Scientist: Our target is an acylphosphatase from the PVC group of bacteria, possibly a single domain of a larger protein. The site combines a glycine-rich loop, helical surfaces and nearby strands, and the binder is a 91-residue minibinder.

Target sequence: MSAETTHLQARFHGRVQGVGFRFYTIQLARGYAVSGFVRNEADGTVWLEAEGEEAEVKRFLGALREGMSAFIRQCDETYGCREPQFSGFNLG

Starting binder: SEEMRRRGEKLARELEELERSMAGISGEGARMVREIREAFIGIRRPADVFKVAFLARAFAYKFPENVDSKFMDRLFDYLDARLEALWRAEQ

Co-folded model of the target and the binder:
């Protein structure tokens, strides 16, 4: 029986690059039981993947959106379930 | 580490240059950059790193046309590395 966890995939649109979005995300993640990564995309968006227990991942995303709300115009998020694949929270 | 010191010194010089550039554009912008620079060279504890990060984000928000994205990425990457080093020192 495989262990599965909630898997969040999110894309942030807006003025999200060059504003410390990745720095903020990594530091915020230290306060949550989540693993994953965050990276800048060539199209100007920021891509985030995170895994953990469902409630924890949702709380993490909520806190991130609230904390960076001044820079986020839109967030596209998708939740799934799969075996854990990340260790720690890193720059992607 | 010695590489970390060199990164910090380069960033401090770039902040000085940005401050001078902003003085010709906006006095408020120049003052905001000066606050970033002063907080940056004064980093001694983890809380100081978060102060620099906050000030840098505030500048990026208010003066979006004067933000070099690559410079800002390098600044925040340095702040992340500095924070890790400071936390290790506080064991």
């Amino acid at each position: 029986m495989s262990a599965e966890t909630t898997h969040l995939q999110a894309r942030f649109h807006g003025r999200v690059q060059g504003v410390g979005f990745r720095f903020y995300t990594i530091q915020l993640a230290r306060g949550y039981a989540v693993s994953g990564f965050v990276r800048n995309e060539a199209d100007g968006t920021v891509w985030l993947e995170a895994e953990g227990e469902e409630a924890e991942v949702k709380r993490f995303l909520g806190a991130l959106r609230e904390g960076m709300s001044a820079f986020i115009r839109q967030c596209d998020e998708t939740y799934g379930c799969r075996e854990p694949q990340f260790s720690g929270f890193n720059l992607g | 580490s010695e590489e970390m010191r060199r990164r910090g010194e380069k960033l401090a010089r770039e902040l000085e240059e940005l401050e001078r550039s902003m003085a010709g554009i906006s006095g408020e912008g120049a003052r905001m950059v000066r606050e970033i620079r002063e907080a940056f060279i004064g980093i001694r504890r983890p809380a100081d790193v978060f102060k620099v990060a906050f000030l840098a984000r505030a500048f990026a928000y208010k003066f979006p046309e004067n933000v070099d994205s690559k410079f800002m990425d390098r600044l925040f990457d340095y702040l992340d590395a500095r924070l890790e080093a400071l936390w290790r020192a506080e064991q």

Colleague: All structures and binding outcomes here come from calculation, with nothing measured. The binder's third and fourth helices lie over the target's loop from Arg15 to Gly20, its Phe23 and Phe71, and polar neighbours including Arg22, Gln27 and Arg30. Each step is compared with the parent, the best design so far.

Scientist: Binder Arg57, in helix 3, rests against target Met68 and Phe71. What does R57N do?

Colleague: Predicted affinity falls sharply. Asn57 keeps Phe71 and hydrogen-bonds to the target's Val19 backbone, but loses Met68, while binder Pro64 and Leu83 also lose contacts. Asparagine may be too short here.

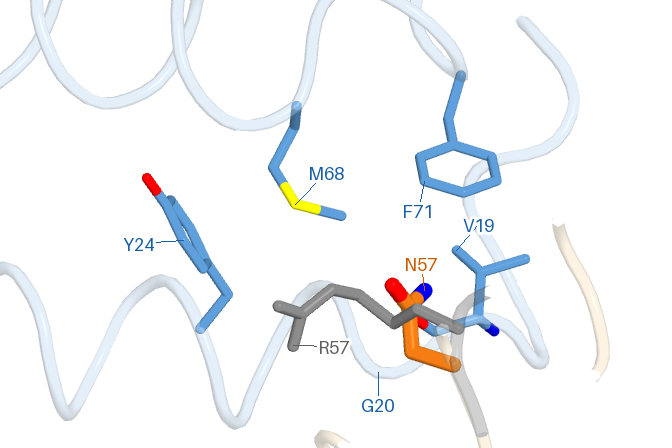
R57N near target Val19, Met68 and Phe71, with the old side chain gray, the new one orange and target residues blue. Only one of the repeated predictions is pictured each time, with dashes for its possible hydrogen bonds; the text follows the consensus of the predictions, so the two can differ.

Scientist: In helix 4, Phe76 covers target Val19, Gly20 and Phe23, and Leu83 meets target Gln27. What about F76L+L83I?

Colleague: It ranks far worse, with no reliable binding pose. Losing the broad aromatic ring could be responsible, but the swaps cannot be separated.

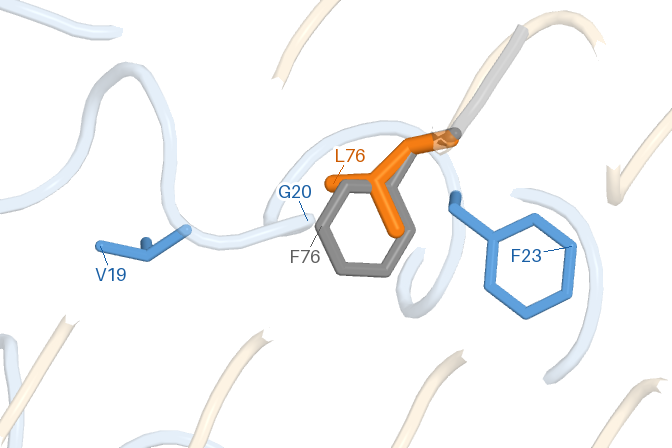
F76L overlaid on the parent's pose, beside target Val19, Gly20 and Phe23.

Scientist: And G24R, where the binder's helix 1 makes no lasting contact with the target?

Colleague: The ranking hardly moves. Arginine finds no steady partner either, and the parent stays.

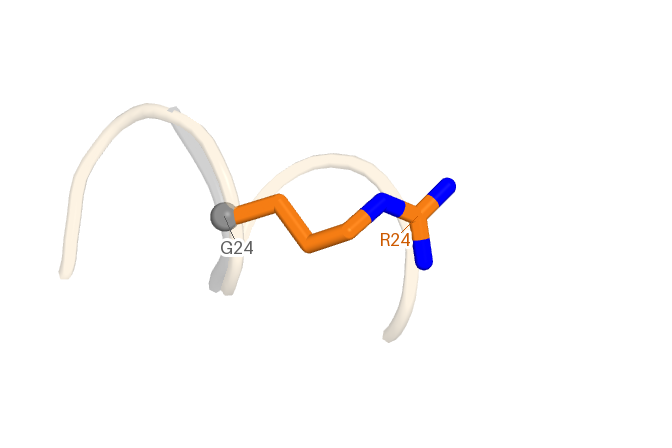
G24R, with no target residue close enough to draw.

Scientist: Asp77, in the binder's helix 4, only grazes target Arg22 and Leu91. How does D77Y fare?

Colleague: It is expected to reduce affinity greatly. Tyr77 does lean on Leu91, but its bulk may fit poorly, and it removes a negative charge near Arg22.

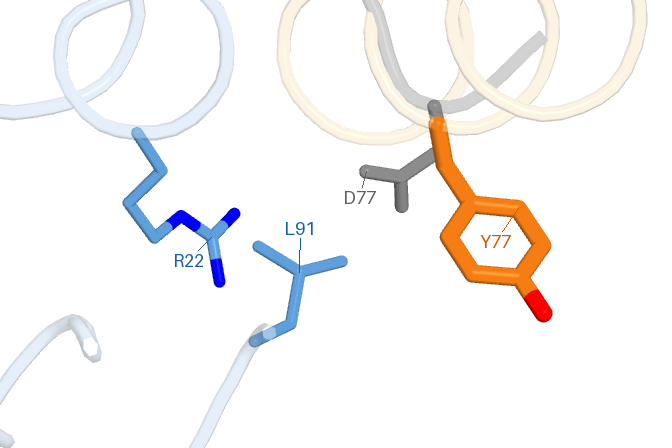
D77Y beside target Arg22 and Leu91.

Scientist: What about D77L, replacing that same aspartate?

Colleague: That ranks worse. Leu77 just brushes target Leu91, so it seems to give up the charge for little packing in this parent.

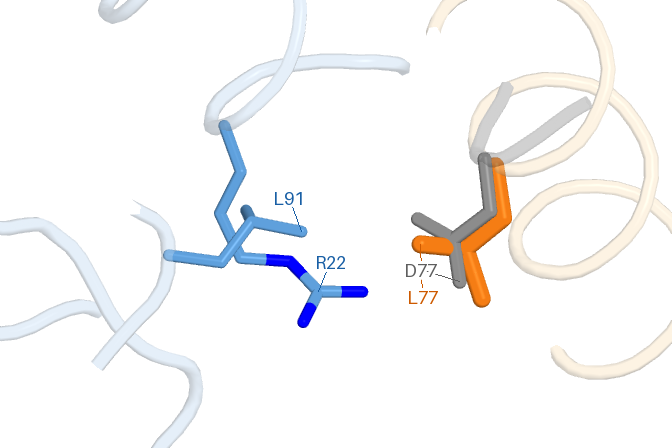
D77L near target Arg22 and Leu91.

Scientist: Binder Ala53 and Asp80 both touch target Phe23, and Asp80 hydrogen-bonds to target Gln27. What happens with A53R+D80S?

Colleague: Predicted affinity drops steeply, and the pose becomes uncertain. Arginine may crowd Phe23 and serine may offer it too little surface; either could contribute.

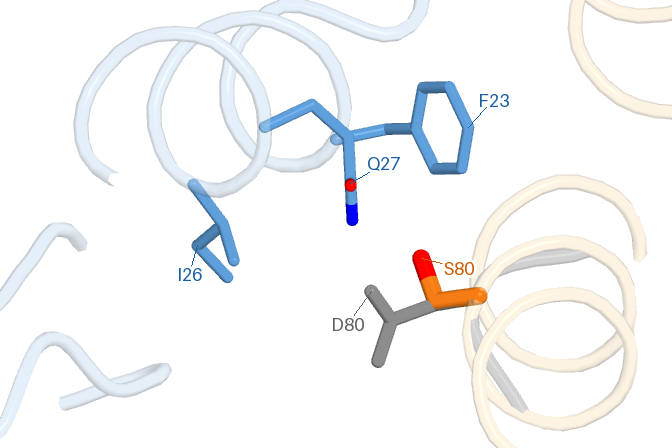
D80S placed on the parent's pose, near target Phe23, Ile26 and Gln27.

Scientist: Pro64 sits in the loop between binder helices 3 and 4, against target Arg15. What does P64G bring?

Colleague: It is expected to enhance affinity, and becomes the parent. Gly64 scarcely reaches Arg15, but binder Leu83 now meets target Phe23. Perhaps a more flexible loop lets the helices settle more closely.

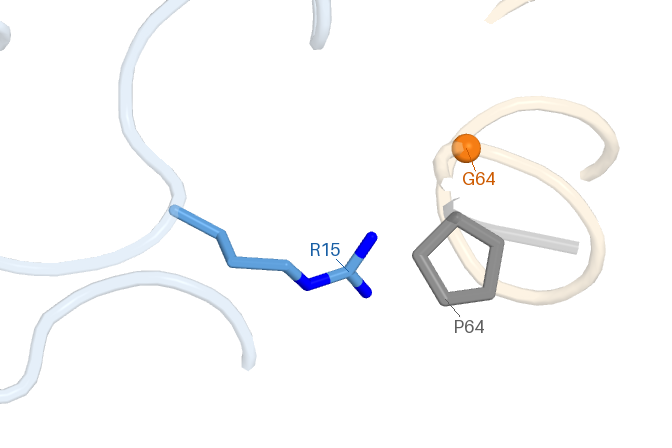
P64G next to target Arg15.

Scientist: In this parent, Asp77 forms a salt bridge with target Arg22, and Ala53 still touches target Phe23. What about A53K+D77T?

Colleague: The pair ranks much worse and yields no dependable pose. Both designs with a long, positive residue at 53 fare poorly, suggesting limited room, though each includes another swap. This one also removes the bridging acid.

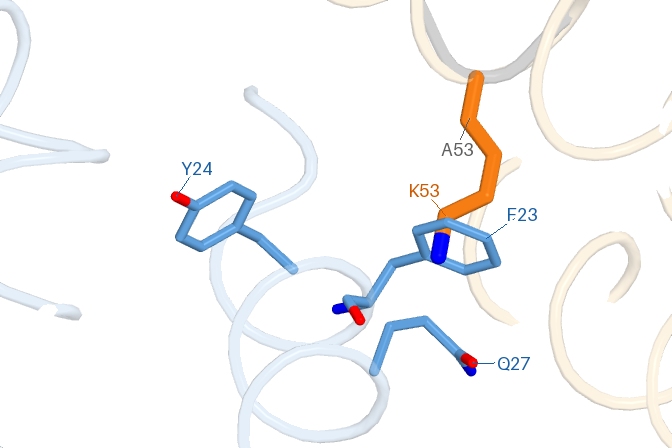
A53K superimposed on the parent's pose, near target Phe23, Tyr24 and Gln27.

Scientist: And D77P alone, at that salt bridge to target Arg22?

Colleague: Predicted affinity falls a long way, with no convincing pose. Proline lacks the backbone hydrogen that a helix needs, so it probably distorts helix 4 besides removing the charge.

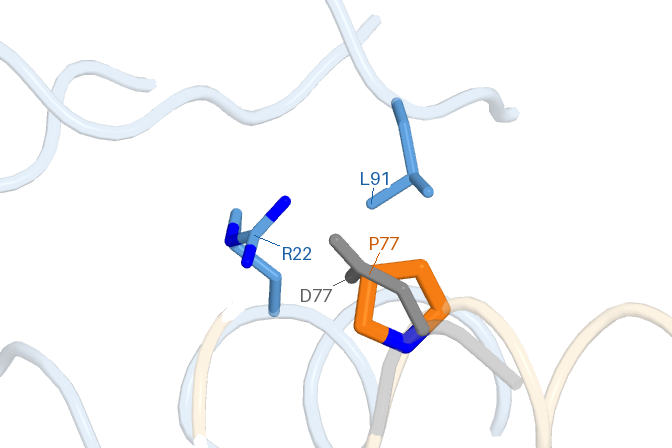
D77P laid onto the parent's pose, beside target Arg22 and Leu91.

Scientist: Further along helix 4, Asp80 lies against target Phe23, and Trp87 against target Arg30. How does D80L+W87R do?

Colleague: Predicted affinity rises, and both swaps carry forward. Leu80 nestles among target Phe23, Ile26 and Leu91, a greasy patch that should suit leucine better than an acid. Arg87 hydrogen-bonds to target Gln27 and rests on Arg30 despite their like charges. Neither swap can take sole credit.

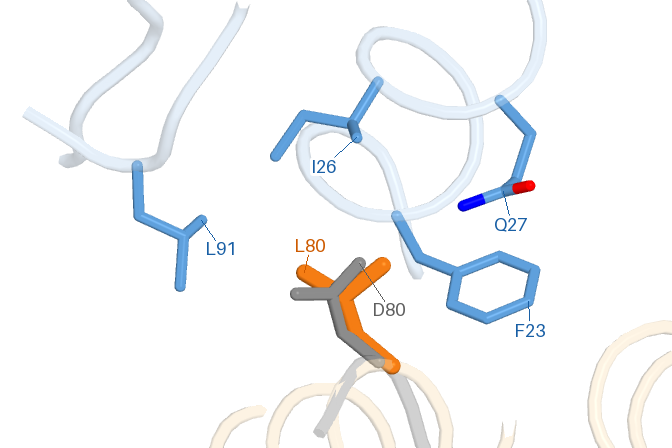
D80L among target Phe23, Ile26, Gln27 and Leu91.

Scientist: In helix 3, Phe50 contacts target Phe23 and Gln27. Tyr61 contacts target Ala70 and Phe71, with a backbone hydrogen bond to target Arg15. What about F50V+Y61V?

Colleague: That is expected to reduce affinity. Val50 makes no steady contact, and neighbouring Val49 loses Phe23. Val61 keeps Arg15 and Phe71 but misses Ala70. Binder Arg57 gains a hydrogen bond to the target's Gly67 backbone, apparently too little to replace the aromatic packing.

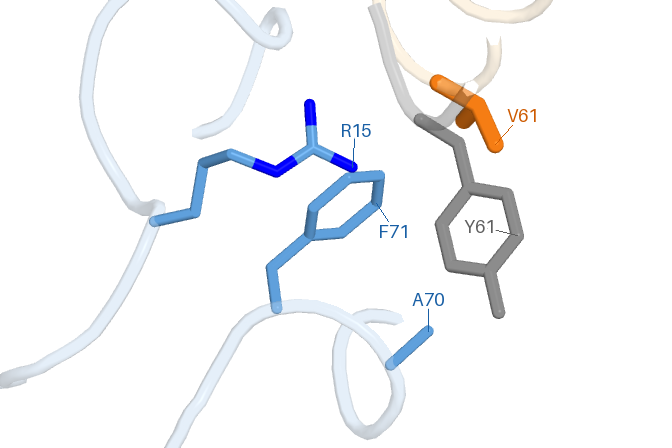
Y61V near target Arg15, Ala70 and Phe71.

Scientist: Binder Arg87 bonds to target Gln27 and sits by the positive Arg30. What does R87E do?

Colleague: Predicted affinity is essentially unchanged, so Arg87 stays. Glu87 forms a salt bridge with Arg30 but gives up the Gln27 bond, which may be an even trade.

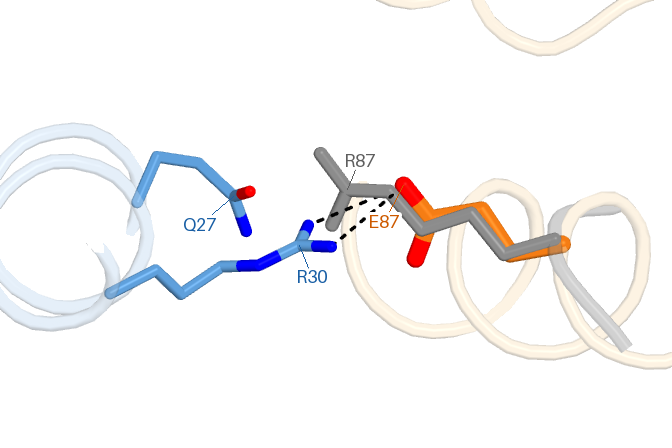
R87E beside target Gln27 and Arg30.

Scientist: Back at binder Arg57, against target Met68 and Phe71, what about R57Q?

Colleague: It ranks about level with the parent, which we keep. Gln57 touches Phe71 and bonds to the target's Val19 backbone, just as asparagine does. Those contacts don't explain the different outcomes; glutamine's extra length or the changed parent might.

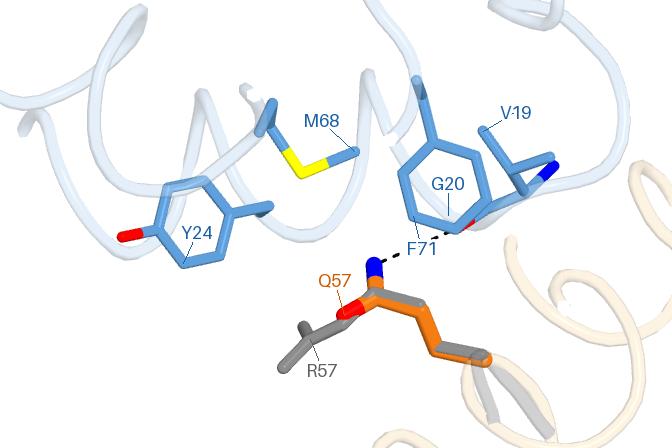
R57Q near target Val19, Met68 and Phe71.

Scientist: Binder Ala12, in helix 1, has no regular partner on the target. And A12V?

Colleague: The prediction barely shifts. Valine also stays clear of the target, and the swap is not kept.

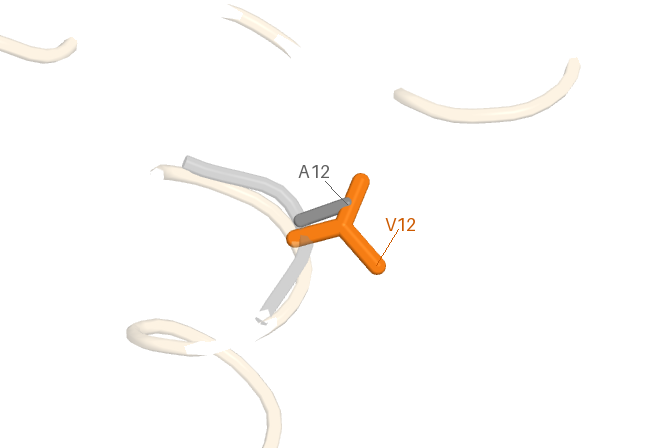
A12V, with no target residue near enough to show.

Scientist: In helix 4, Asp73 forms a salt bridge with target Arg22 and hydrogen-bonds to target Asn40 and the Gly18 backbone. Leu79 touches target Phe23. How does D73L+L79Y fare?

Colleague: It ranks far worse, without a trustworthy pose. Leucine cannot make those polar bonds, a plausible cause, although tyrosine might also crowd Phe23.

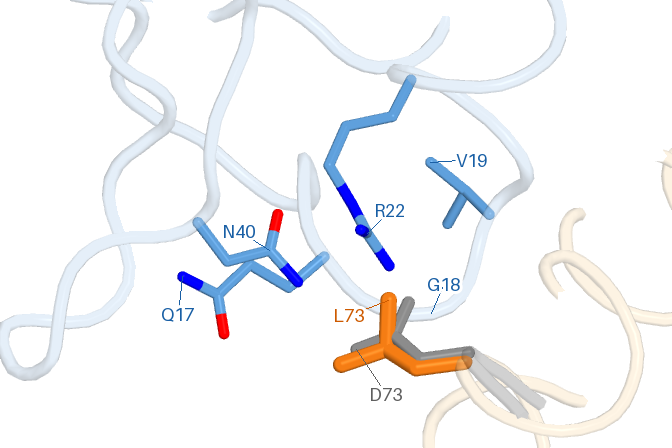
D73L overlaid on the parent's pose, near target Gly18, Arg22 and Asn40.

Scientist: What about D77L on the current parent, where Asp77 pairs with target Arg22?

Colleague: This time predicted affinity holds roughly steady, and Asp77 stays. Leu77 lies against target Arg22 and Leu91, while binder Phe76 loses target Phe23. The fuller packing at 77 may offset the lost bridge, so a swap's cost seems to depend on its surroundings.

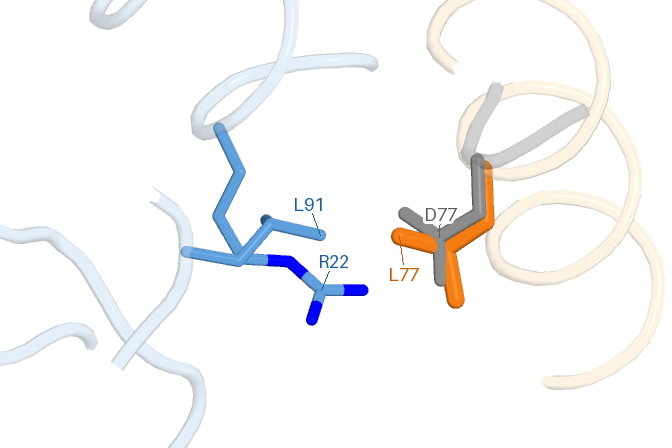
D77L in the later parent, beside target Arg22 and Leu91.

Scientist: Binder Phe76 spans target Val19, Gly20 and Phe23, and Leu83 touches target Phe23 and Gln27. What happens with F76L+L83E?

Colleague: Predicted affinity falls. Leu76 retains only Gly20. Glu83 trades its packing for a salt bridge with target Arg30, and binder Arg87 loses its Gln27 bond. The new charge pair probably cannot repay the lost hydrophobic cover.

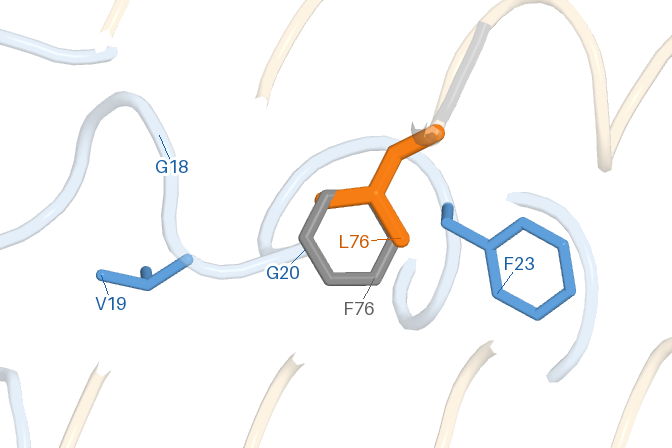
F76L near target Gly18, Val19, Gly20 and Phe23.

Scientist: And D73E+F76Y, where binder Asp73 holds target Gly18, Arg22 and Asn40, and Phe76 covers target Val19, Gly20 and Phe23?

Colleague: It ranks worse. Both new residues keep those partners, and Glu73 also presses against Gly18. Binder Arg57 exchanges target Met68 for a bond to the Gly67 backbone. The contacts don't clearly explain the decline, though slightly larger side chains may strain a close fit.

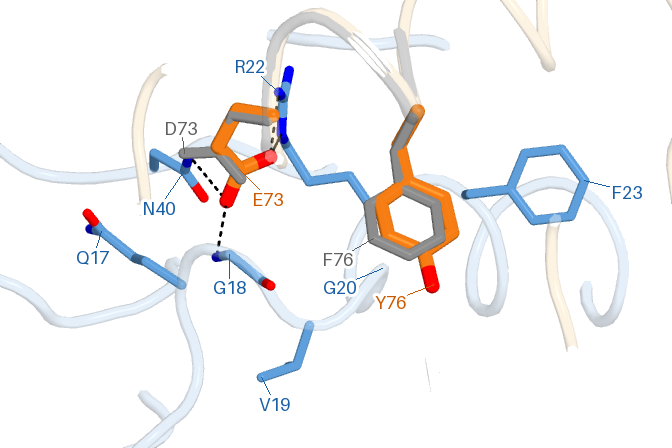
D73E+F76Y near target Gly18, Val19, Gly20, Arg22, Phe23 and Asn40.

Scientist: Which design comes out best overall?

Colleague: The one carrying P64G+D80L+W87R. It ranks far better than the start, with a confidently predicted interface.

Final binder: SEEMRRRGEKLARELEELERSMAGISGEGARMVREIREAFIGIRRPADVFKVAFLARAFAYKFGENVDSKFMDRLFDYLLARLEALRRAEQ

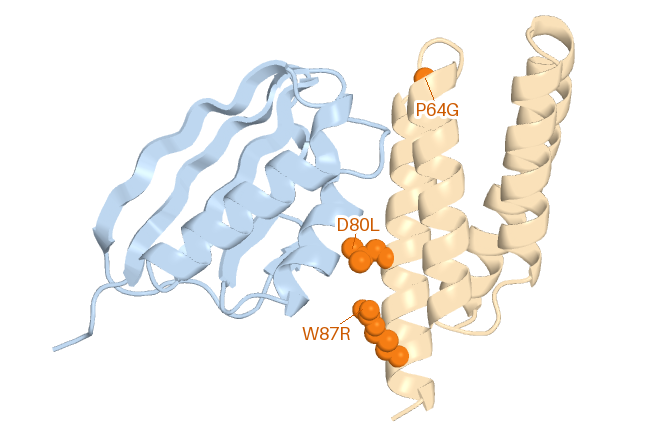
The final complex, with the target pale blue, the binder pale orange and side chains changed from the start as orange spheres.

Scientist: So what does this target want from a binder?

Colleague: The predictions favor hydrophobic cover around target Phe23, supplied by binder Val49, Phe50, Ala53, Phe76, Leu79, Leu80 and Leu83. They lean toward a small residue at 53, phenylalanine at 76, leucine at 80 and aromatics at 50 and 61, though all that evidence comes from paired swaps.

At the target's loop, binder Ala60 and Tyr61 make backbone hydrogen bonds to Arg15, Met72 rests on Gly18, and Asp73 links Gly18, Arg22 and Asn40. The predictions favor keeping aspartate at 73 and 77, glycine at 64, and arginine or glutamine at 57 against target Phe71. Position 87 accepts either charge. They argue against proline or tyrosine at 77, asparagine at 57, long charged residues at 53, and trading the packing around target Phe23 for a salt bridge.